# Substitutions in a minibinder against an Arthrobacter helicase-associated domain

The starting design was a 70-residue, three-helix minibinder set against a helicase-associated domain-containing protein from Arthrobacter. All structures and outcomes here were computed, not measured.

Target: MNTANQPLDPVNGTSEDSEHEPEDDVLSRIEPPTVEWLKRLAELKAFLVVHDRFPSRNGPERGEQSVNAWLSQQRHAFMEHRLTWNQAAAMGVLGDWITTDLEFTNDTHWRQRLDELVEFHKEHSRLPNRRHCKSHEEDVLGVWLQTQVSQRNRGLMPQWRLDAMNEVFPGWSEPRLV

Starting design: MSRRSRRSIRAERRIRGIVLAFRYMAEDARDNGPPPAARALVERALRRIVEENPELLPVLRRILREELGR

Modelled complex:
Amino acid sequence: MNTANQPLDPVNGTSEDSEHEPEDDVLSRIEPPTVEWLKRLAELKAFLVVHDRFPSRNGPERGEQSVNAWLSQQRHAFMEHRLTWNQAAAMGVLGDWITTDLEFTNDTHWRQRLDELVEFHKEHSRLPNRRHCKSHEEDVLGVWLQTQVSQRNRGLMPQWRLDAMNEVFPGWSEPRLV
Amino acid sequence: MSRRSRRSIRAERRIRGIVLAFRYMAEDARDNGPPPAARALVERALRRIVEENPELLPVLRRILREELGR
Repeated sequence: MNTANQPLDPVNGTSEDSEHEPEDDVLSRIEPPTVEWLKRLAELKAFLVVHDRFPSRNGPERGEQSVNAWLSQQRHAFMEHRLTWNQAAAMGVLGDWITTDLEFTNDTHWRQRLDELVEFHKEHSRLPNRRHCKSHEEDVLGVWLQTQVSQRNRGLMPQWRLDAMNEVFPGWSEPRLV
Repeated sequence: MSRRSRRSIRAERRIRGIVLAFRYMAEDARDNGPPPAARALVERALRRIVEENPELLPVLRRILREELGR
């Protein structure tokens, strides 16, 4: 396969069948970042200081698209566990760099969606279902709920959101129906 | 919900980012846990945040407990 979606090939990728001893693997994960990588990180830090937000793909500022392209590469590496631990730590110090820089603006909207979900459940005694959508409202809430499940499964949901969902609907995201 | 100051929100986002990095290391380390150098880096970063924002110490402790399973 030619794209990023490799099969579940970590079949034995997690095995000790690596080409190196376990000690070599640990050292590679804690080695300091290269000077070149640190220069790119410094460019991102400078952007954050000036603009108080993470860069966007089509952002209007000079150099923003280049810094965003590098940031996107780091996000991909993070999701594929290709960053060293020092790199992951350095990125984490910047803030929640995995989510959007609009987190503060989105919190109010997120809470409103949760309130709408609670009202839906109170009225219908069930969660919204996209297969049997009876209204635009139900479709919107169903899509929103699916997004929350996806973010939880990928470890991208902030804990306060997870806590809020669990308080209202224990088990809302259990994938294995146990 | 009341609005929070930008400084407080930035500091909490930094805590989340650092804890996410620690979870990343823990997932990669399997049964052995993160090595001392990586743990020290995380601890140093969190210490700086608490020194700059002492009122967030309870938030830090809660986030650590919730994200790491105690």

Binder residues Tyr24, Met25, Asp28, Ala29, Pro35 and Ala38 surrounded target Trp85. Earlier in helix 1, binder Arg10 formed a salt bridge with target Asp52, and binder Ile18 rested on target Val93. Below, residues belong to the binder unless marked as the target's.

## 1. Met25Tyr and Ala37Leu

This pair greatly weakened predicted binding. Met25 had lain against target Trp85, while Ala37 only grazed target Ile30. The mutant could not be placed reliably, perhaps because a rigid ring fitted poorly where flexible methionine had been.

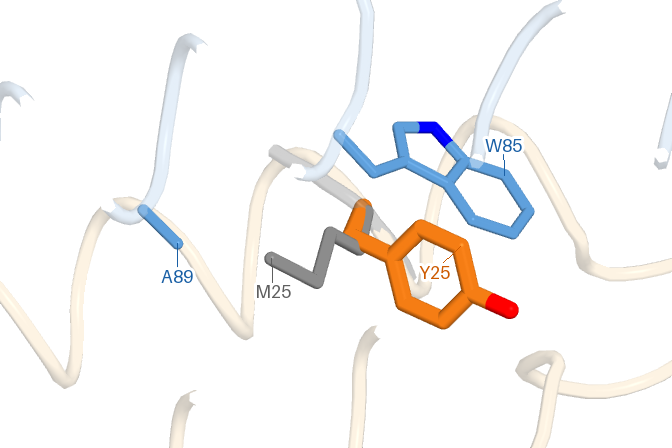
Met25Tyr overlaid on the earlier pose, with the old side chain gray, the new one orange, and target Trp85 and Ala89 blue. Dashes in these pictures mark polar contacts in a single prediction; the description keeps to bonds found in a majority of the models.

## 2. Asp28Ala and Ala29Asp

With these substitutions, predicted affinity fell sharply versus the working design. Asp28 had formed a salt bridge with target Arg29 and a hydrogen bond to target Trp85, which Ala29 also touched. No dependable pose emerged. Losing those bonds or pressing a charge against the indole could have been responsible.

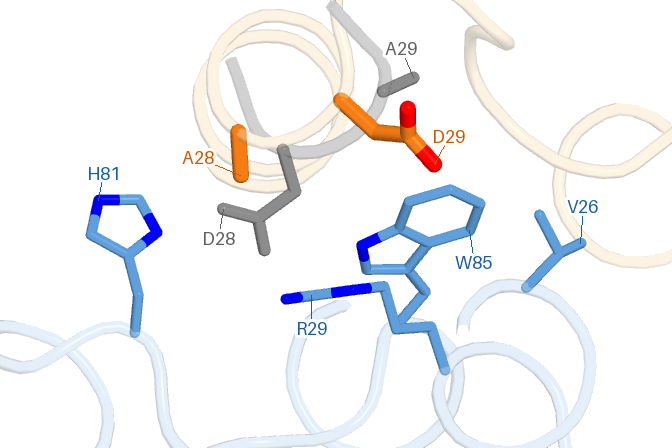
Asp28Ala and Ala29Asp on the earlier pose, near target Arg29 and Trp85.

## 3. Arg13Leu and Pro35Phe

Grafting these onto the working design greatly loosened its modelled grip. Arg13 had shared a backbone hydrogen bond with target Asp96, and Pro35 had nestled against target Val26, Ile30 and Trp85. The mutant's placement was uncertain. Leucine could in principle keep the backbone bond, while phenylalanine may have disturbed the loop.

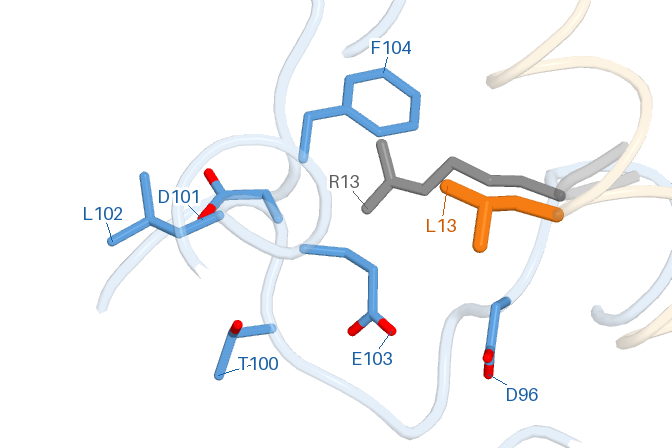
Arg13Leu on the earlier pose, near target Asp96 and Phe104.

## 4. Ile9Val and Arg14Tyr

For this pair, the computed binding verdict was strongly unfavorable. Ile9 had made no lasting contact, and Arg14 only brushed target Gly92 through Gly95. Such light contacts did not explain why the mutant lacked a reliable pose.

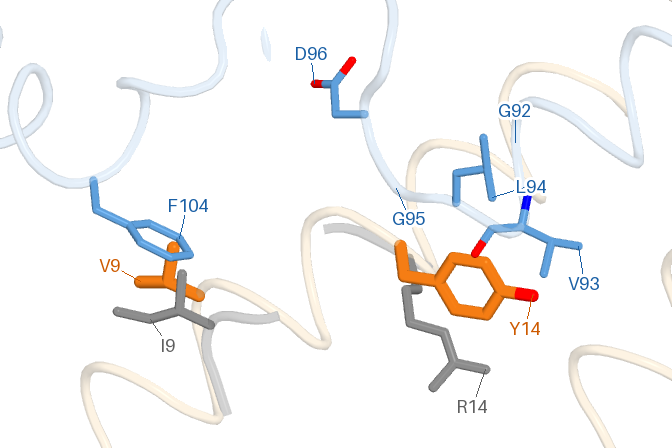
Arg14Tyr and Ile9Val on the earlier pose, with target Gly92 through Asp96.

## 5. Arg13Leu and Leu41Lys

This mutant was a large loss for predicted binding. Leu41 had rested on target Ala89, so lysine may have brought charge into a nonpolar contact, though no clear pose resulted. Arg13, the backbone partner of target Asp96, was again replaced and remained a possible cause.

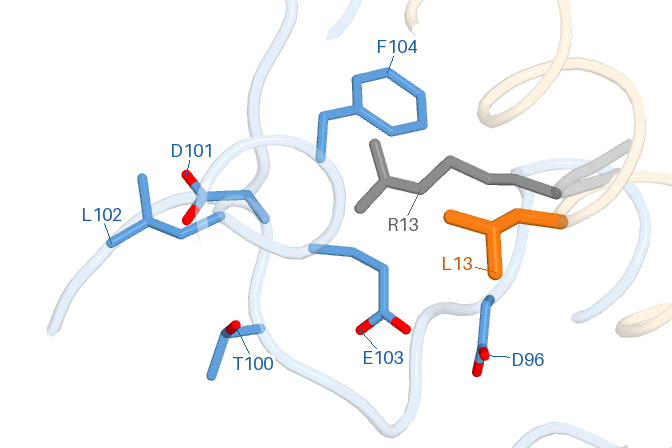
Arg13Leu overlaid on the earlier pose, beside target Asp96 and Thr100 through Phe104.

## 6. Ala21Asn and Asp28Glu

Together, these severely weakened expected binding. Ala21 had sat against target Ala88, and Asp28 had linked target Arg29 and Trp85. The mutant had no trustworthy placement. Glutamate kept the charge, so its extra length or asparagine's polar bulk may have been the obstacle.

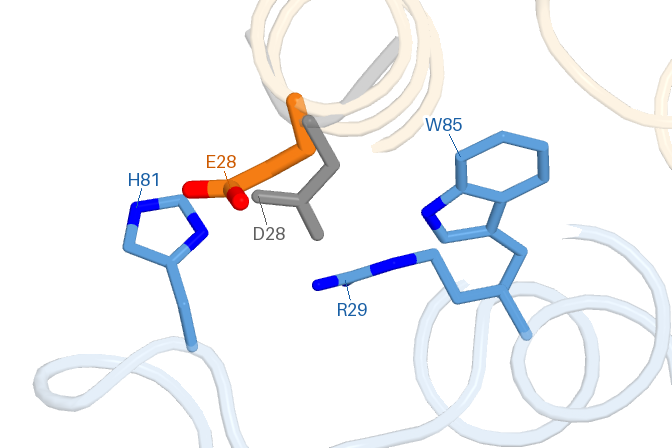
Asp28Glu on the earlier pose, near target Arg29, His81 and Trp85.

## 7. Met25Ala and Arg30Gly

This mutant's predicted affinity dropped far below the working design's. Met25 had covered target Trp85, whereas Arg30 had no regular partner. The pose became uncertain, possibly because alanine left the indole uncovered or glycine destabilized helix 1.

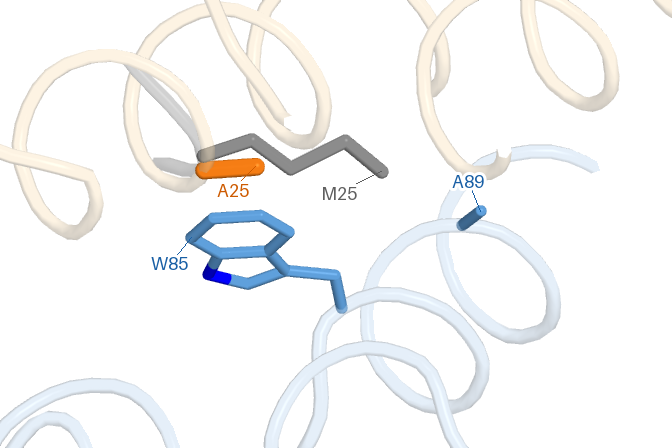
Met25Ala on the earlier pose, near target Trp85 and Ala89.

## 8. Asp28Thr and Val42Leu

Adding these to the working design greatly improved its modelled grip, and both were carried forward. Thr28 gave up the salt bridge to target Arg29 for a backbone hydrogen bond, kept the hydrogen bond to target Trp85, and met target His81. Leu42 reached target Ala89, where valine had made no stable contact.

The binder shifted, gaining a backbone hydrogen bond between Ile18 and target Gly92 while Ala21 left target Ala88. Better packing plausibly outweighed the lost charge pair, but neither substitution was tested alone.

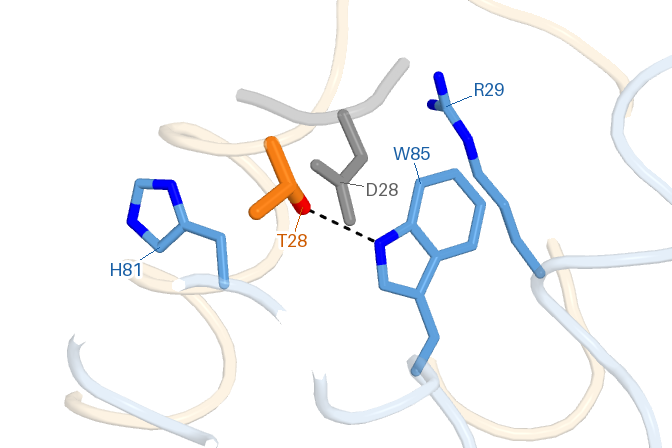
Asp28Thr with target Arg29, His81 and Trp85.

## 9. Arg10Asn and Gly17Lys

Here the predicted binding verdict was heavily unfavorable. Asparagine could not preserve Arg10's salt bridge to target Asp52, and lysine may have crowded the spot where Gly17 had skimmed target Gly92, Gly95 and Asp96. No convincing pose was found.

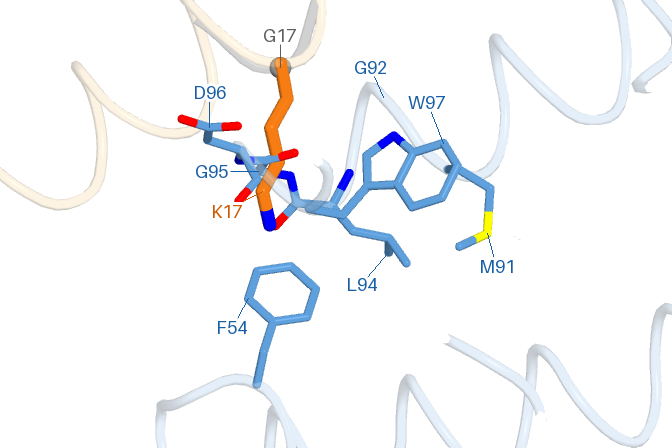
Gly17Lys on the earlier pose, near target Gly92, Gly95 and Asp96.

## 10. Tyr24Phe and Met25Thr

The pair was a major loss for computed binding. Tyr24 had nested among target Phe78, His81, Leu83, Trp85 and Ala88, hydrogen-bonding to the backbone of target Arg82 and Leu83. The mutant's position was unresolved. Phenylalanine lacked the hydroxyl likely behind those bonds, and threonine lacked methionine's reach toward target Trp85.

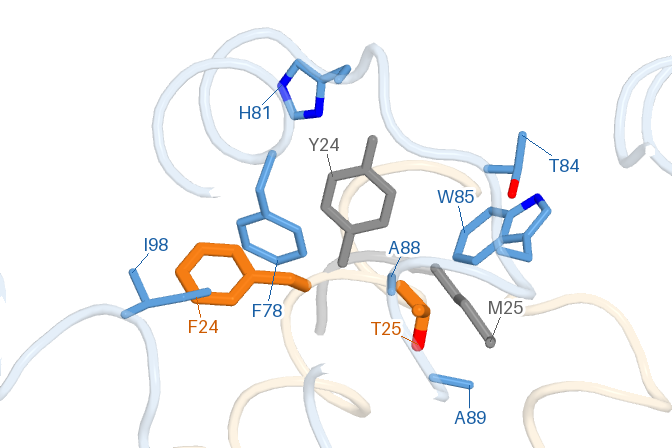
Tyr24Phe and Met25Thr with target Phe78, His81 and Trp85.

## 11. Val59Thr and Arg70Val

These substitutions had essentially no effect on predicted binding and were not kept. Neither position engaged the target consistently, before or after. A salt bridge appeared between Arg6 and target Asp52 without evident benefit.

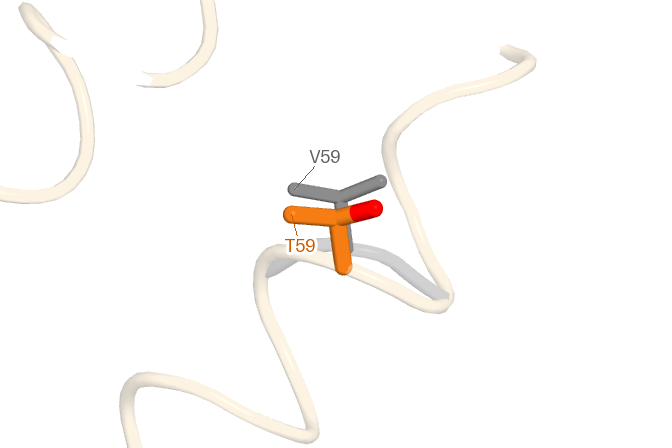
Val59Thr, with the old binder overlaid on the new pose and no target residue close enough to draw.

## 12. Pro35Asp and Arg70Val

With this pair, predicted affinity improved over the working design, and both were adopted. Pro35 had by then lost its lasting target contacts. In a shifted pose, Asp35 and Asn32 both settled against target Trp85. Position 70 still had no steady partner, and Arg70Val had featured in the neutral mutant 11, making the change at 35 the likelier contributor.

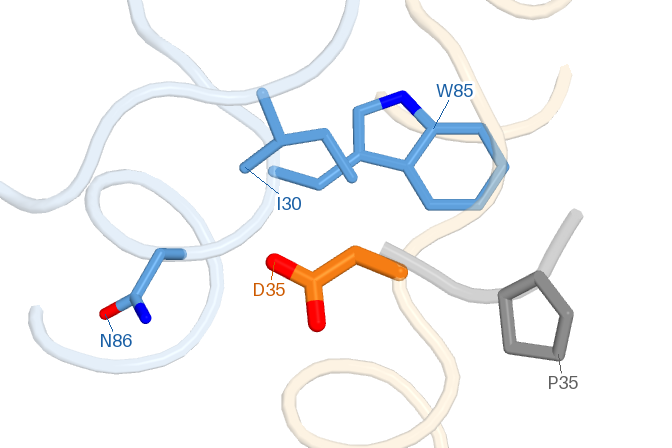
Pro35Asp with target Ile30, Trp85 and Asn86.

## 13. Ile9Ala and Ala38Pro

Grafting these onto the working design left its modelled grip about the same, and neither was retained. Position 9 stayed out of the interface. The pose moved, and Pro38 kept alanine's contact with target Trp85 while adding target Asn86, to no apparent advantage.

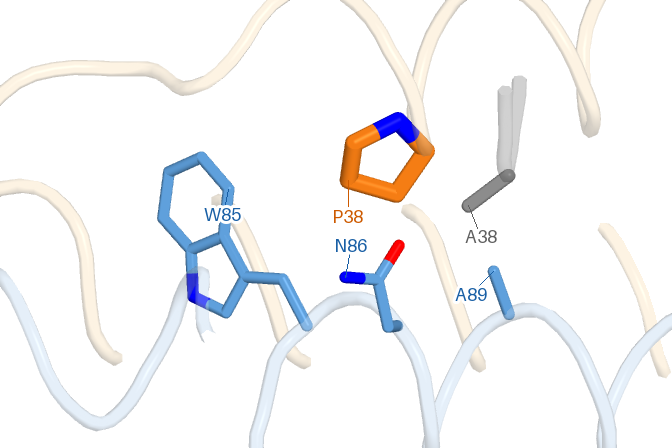
Ala38Pro with target Trp85, Asn86 and Ala89.

## 14. Gly33Pro and Leu64Glu

For this mutant, the computed binding verdict was favorable, and both substitutions joined the working design. Gly33 had only grazed target Trp85, whereas Pro33 leaned on target Ile30. Proline may have supplied nonpolar surface and stiffened the loop. Position 64 made no persistent contact either way, though an indirect contribution remained possible.

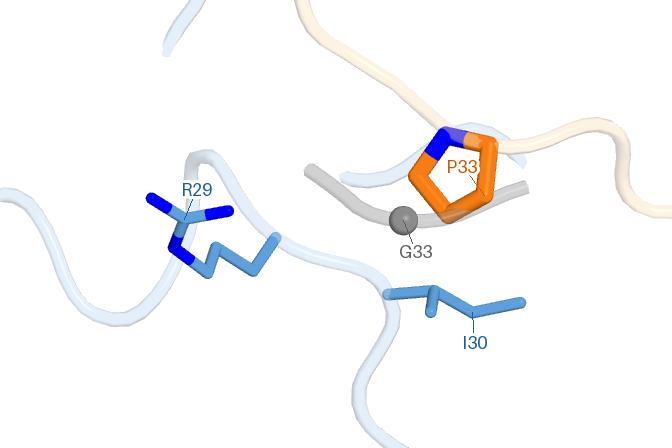
Gly33Pro with target Arg29 and Ile30.

## 15. Arg10Ala and Arg16Met

This combination was a large loss for predicted binding. Ala10 lost the salt bridge to target Asp52. Met16 still touched target Asp96 and removed a positive charge near target Arg111.

As the binder moved, Leu20, Thr28 and Ala29 gained contacts with target Phe78, Arg29 and Trp85, respectively. However, Ile18 left target Val93, and Asn32 and Asp35 left target Trp85. The salt bridge may have mattered more than any relief of repulsion.

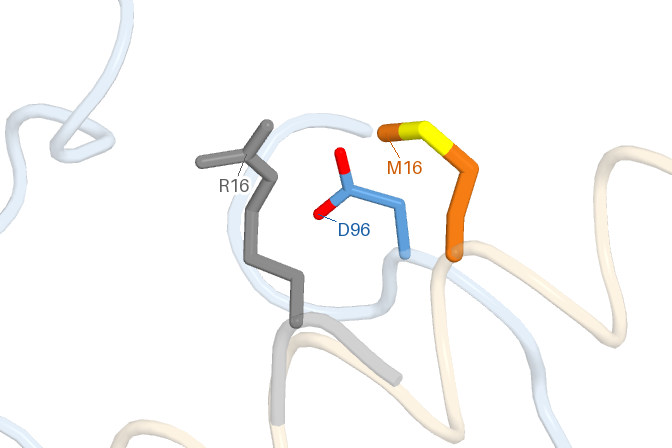
Arg16Met beside target Asp96, with the old binder overlaid on the new pose.

## 16. Arg16Ile and Leu20Val

These substitutions greatly weakened predicted binding. Arg16 had lain against target Asp96, and Leu20 against target Ile98. The mutant could not be positioned with confidence. Shorter, β-branched side chains may have fallen short of those partners or strained helix 1.

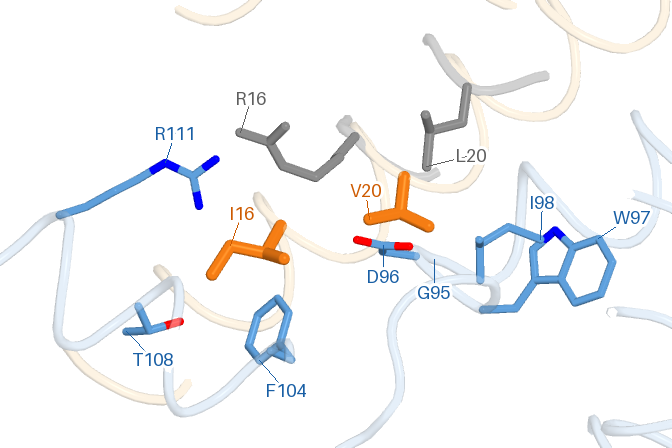
Leu20Val and Arg16Ile on the earlier pose, near target Asp96, Ile98 and Arg111.

## What this target wanted from a binder

The best design was mutant 14, carrying Asp28Thr, Gly33Pro, Pro35Asp, Val42Leu, Leu64Glu and Arg70Val. It was predicted to bind far better than the start, with a confidently modelled interface.

Final design: MSRRSRRSIRAERRIRGIVLAFRYMAETARDNPPDPAARALLERALRRIVEENPELLPVLRRIEREELGV

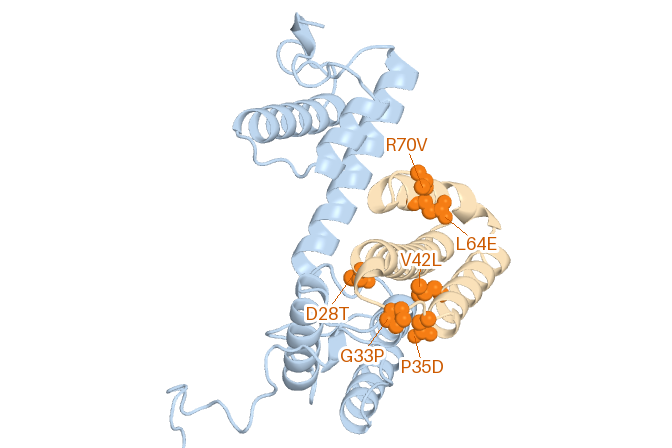
The final complex, with the target pale blue, the binder pale orange, and side chains that differ from the start as orange spheres.

The predictions favored enclosing target Trp85 with tyrosine at 24, flexible methionine at 25, compact, hydrogen-bonding threonine at 28, and Asn32, Asp35 and a small residue at 38. They also favored nonpolar cover nearby: Pro33 on target Ile30, and Ile18, Leu41, Leu42 and Ala45 across target Ala89 and Val93. Arg10, Arg65 and Glu66 supplied complementary charges to target Asp52, Glu167 and Arg111, respectively.

Because substitutions came in pairs, the warnings were tentative. The predictions disfavored mutants that removed arginine at 10, 13, 14 or 16, enlarged Gly17 or Ala21, shortened Leu20, replaced Tyr24 or Met25, or put charge at 29 or 41.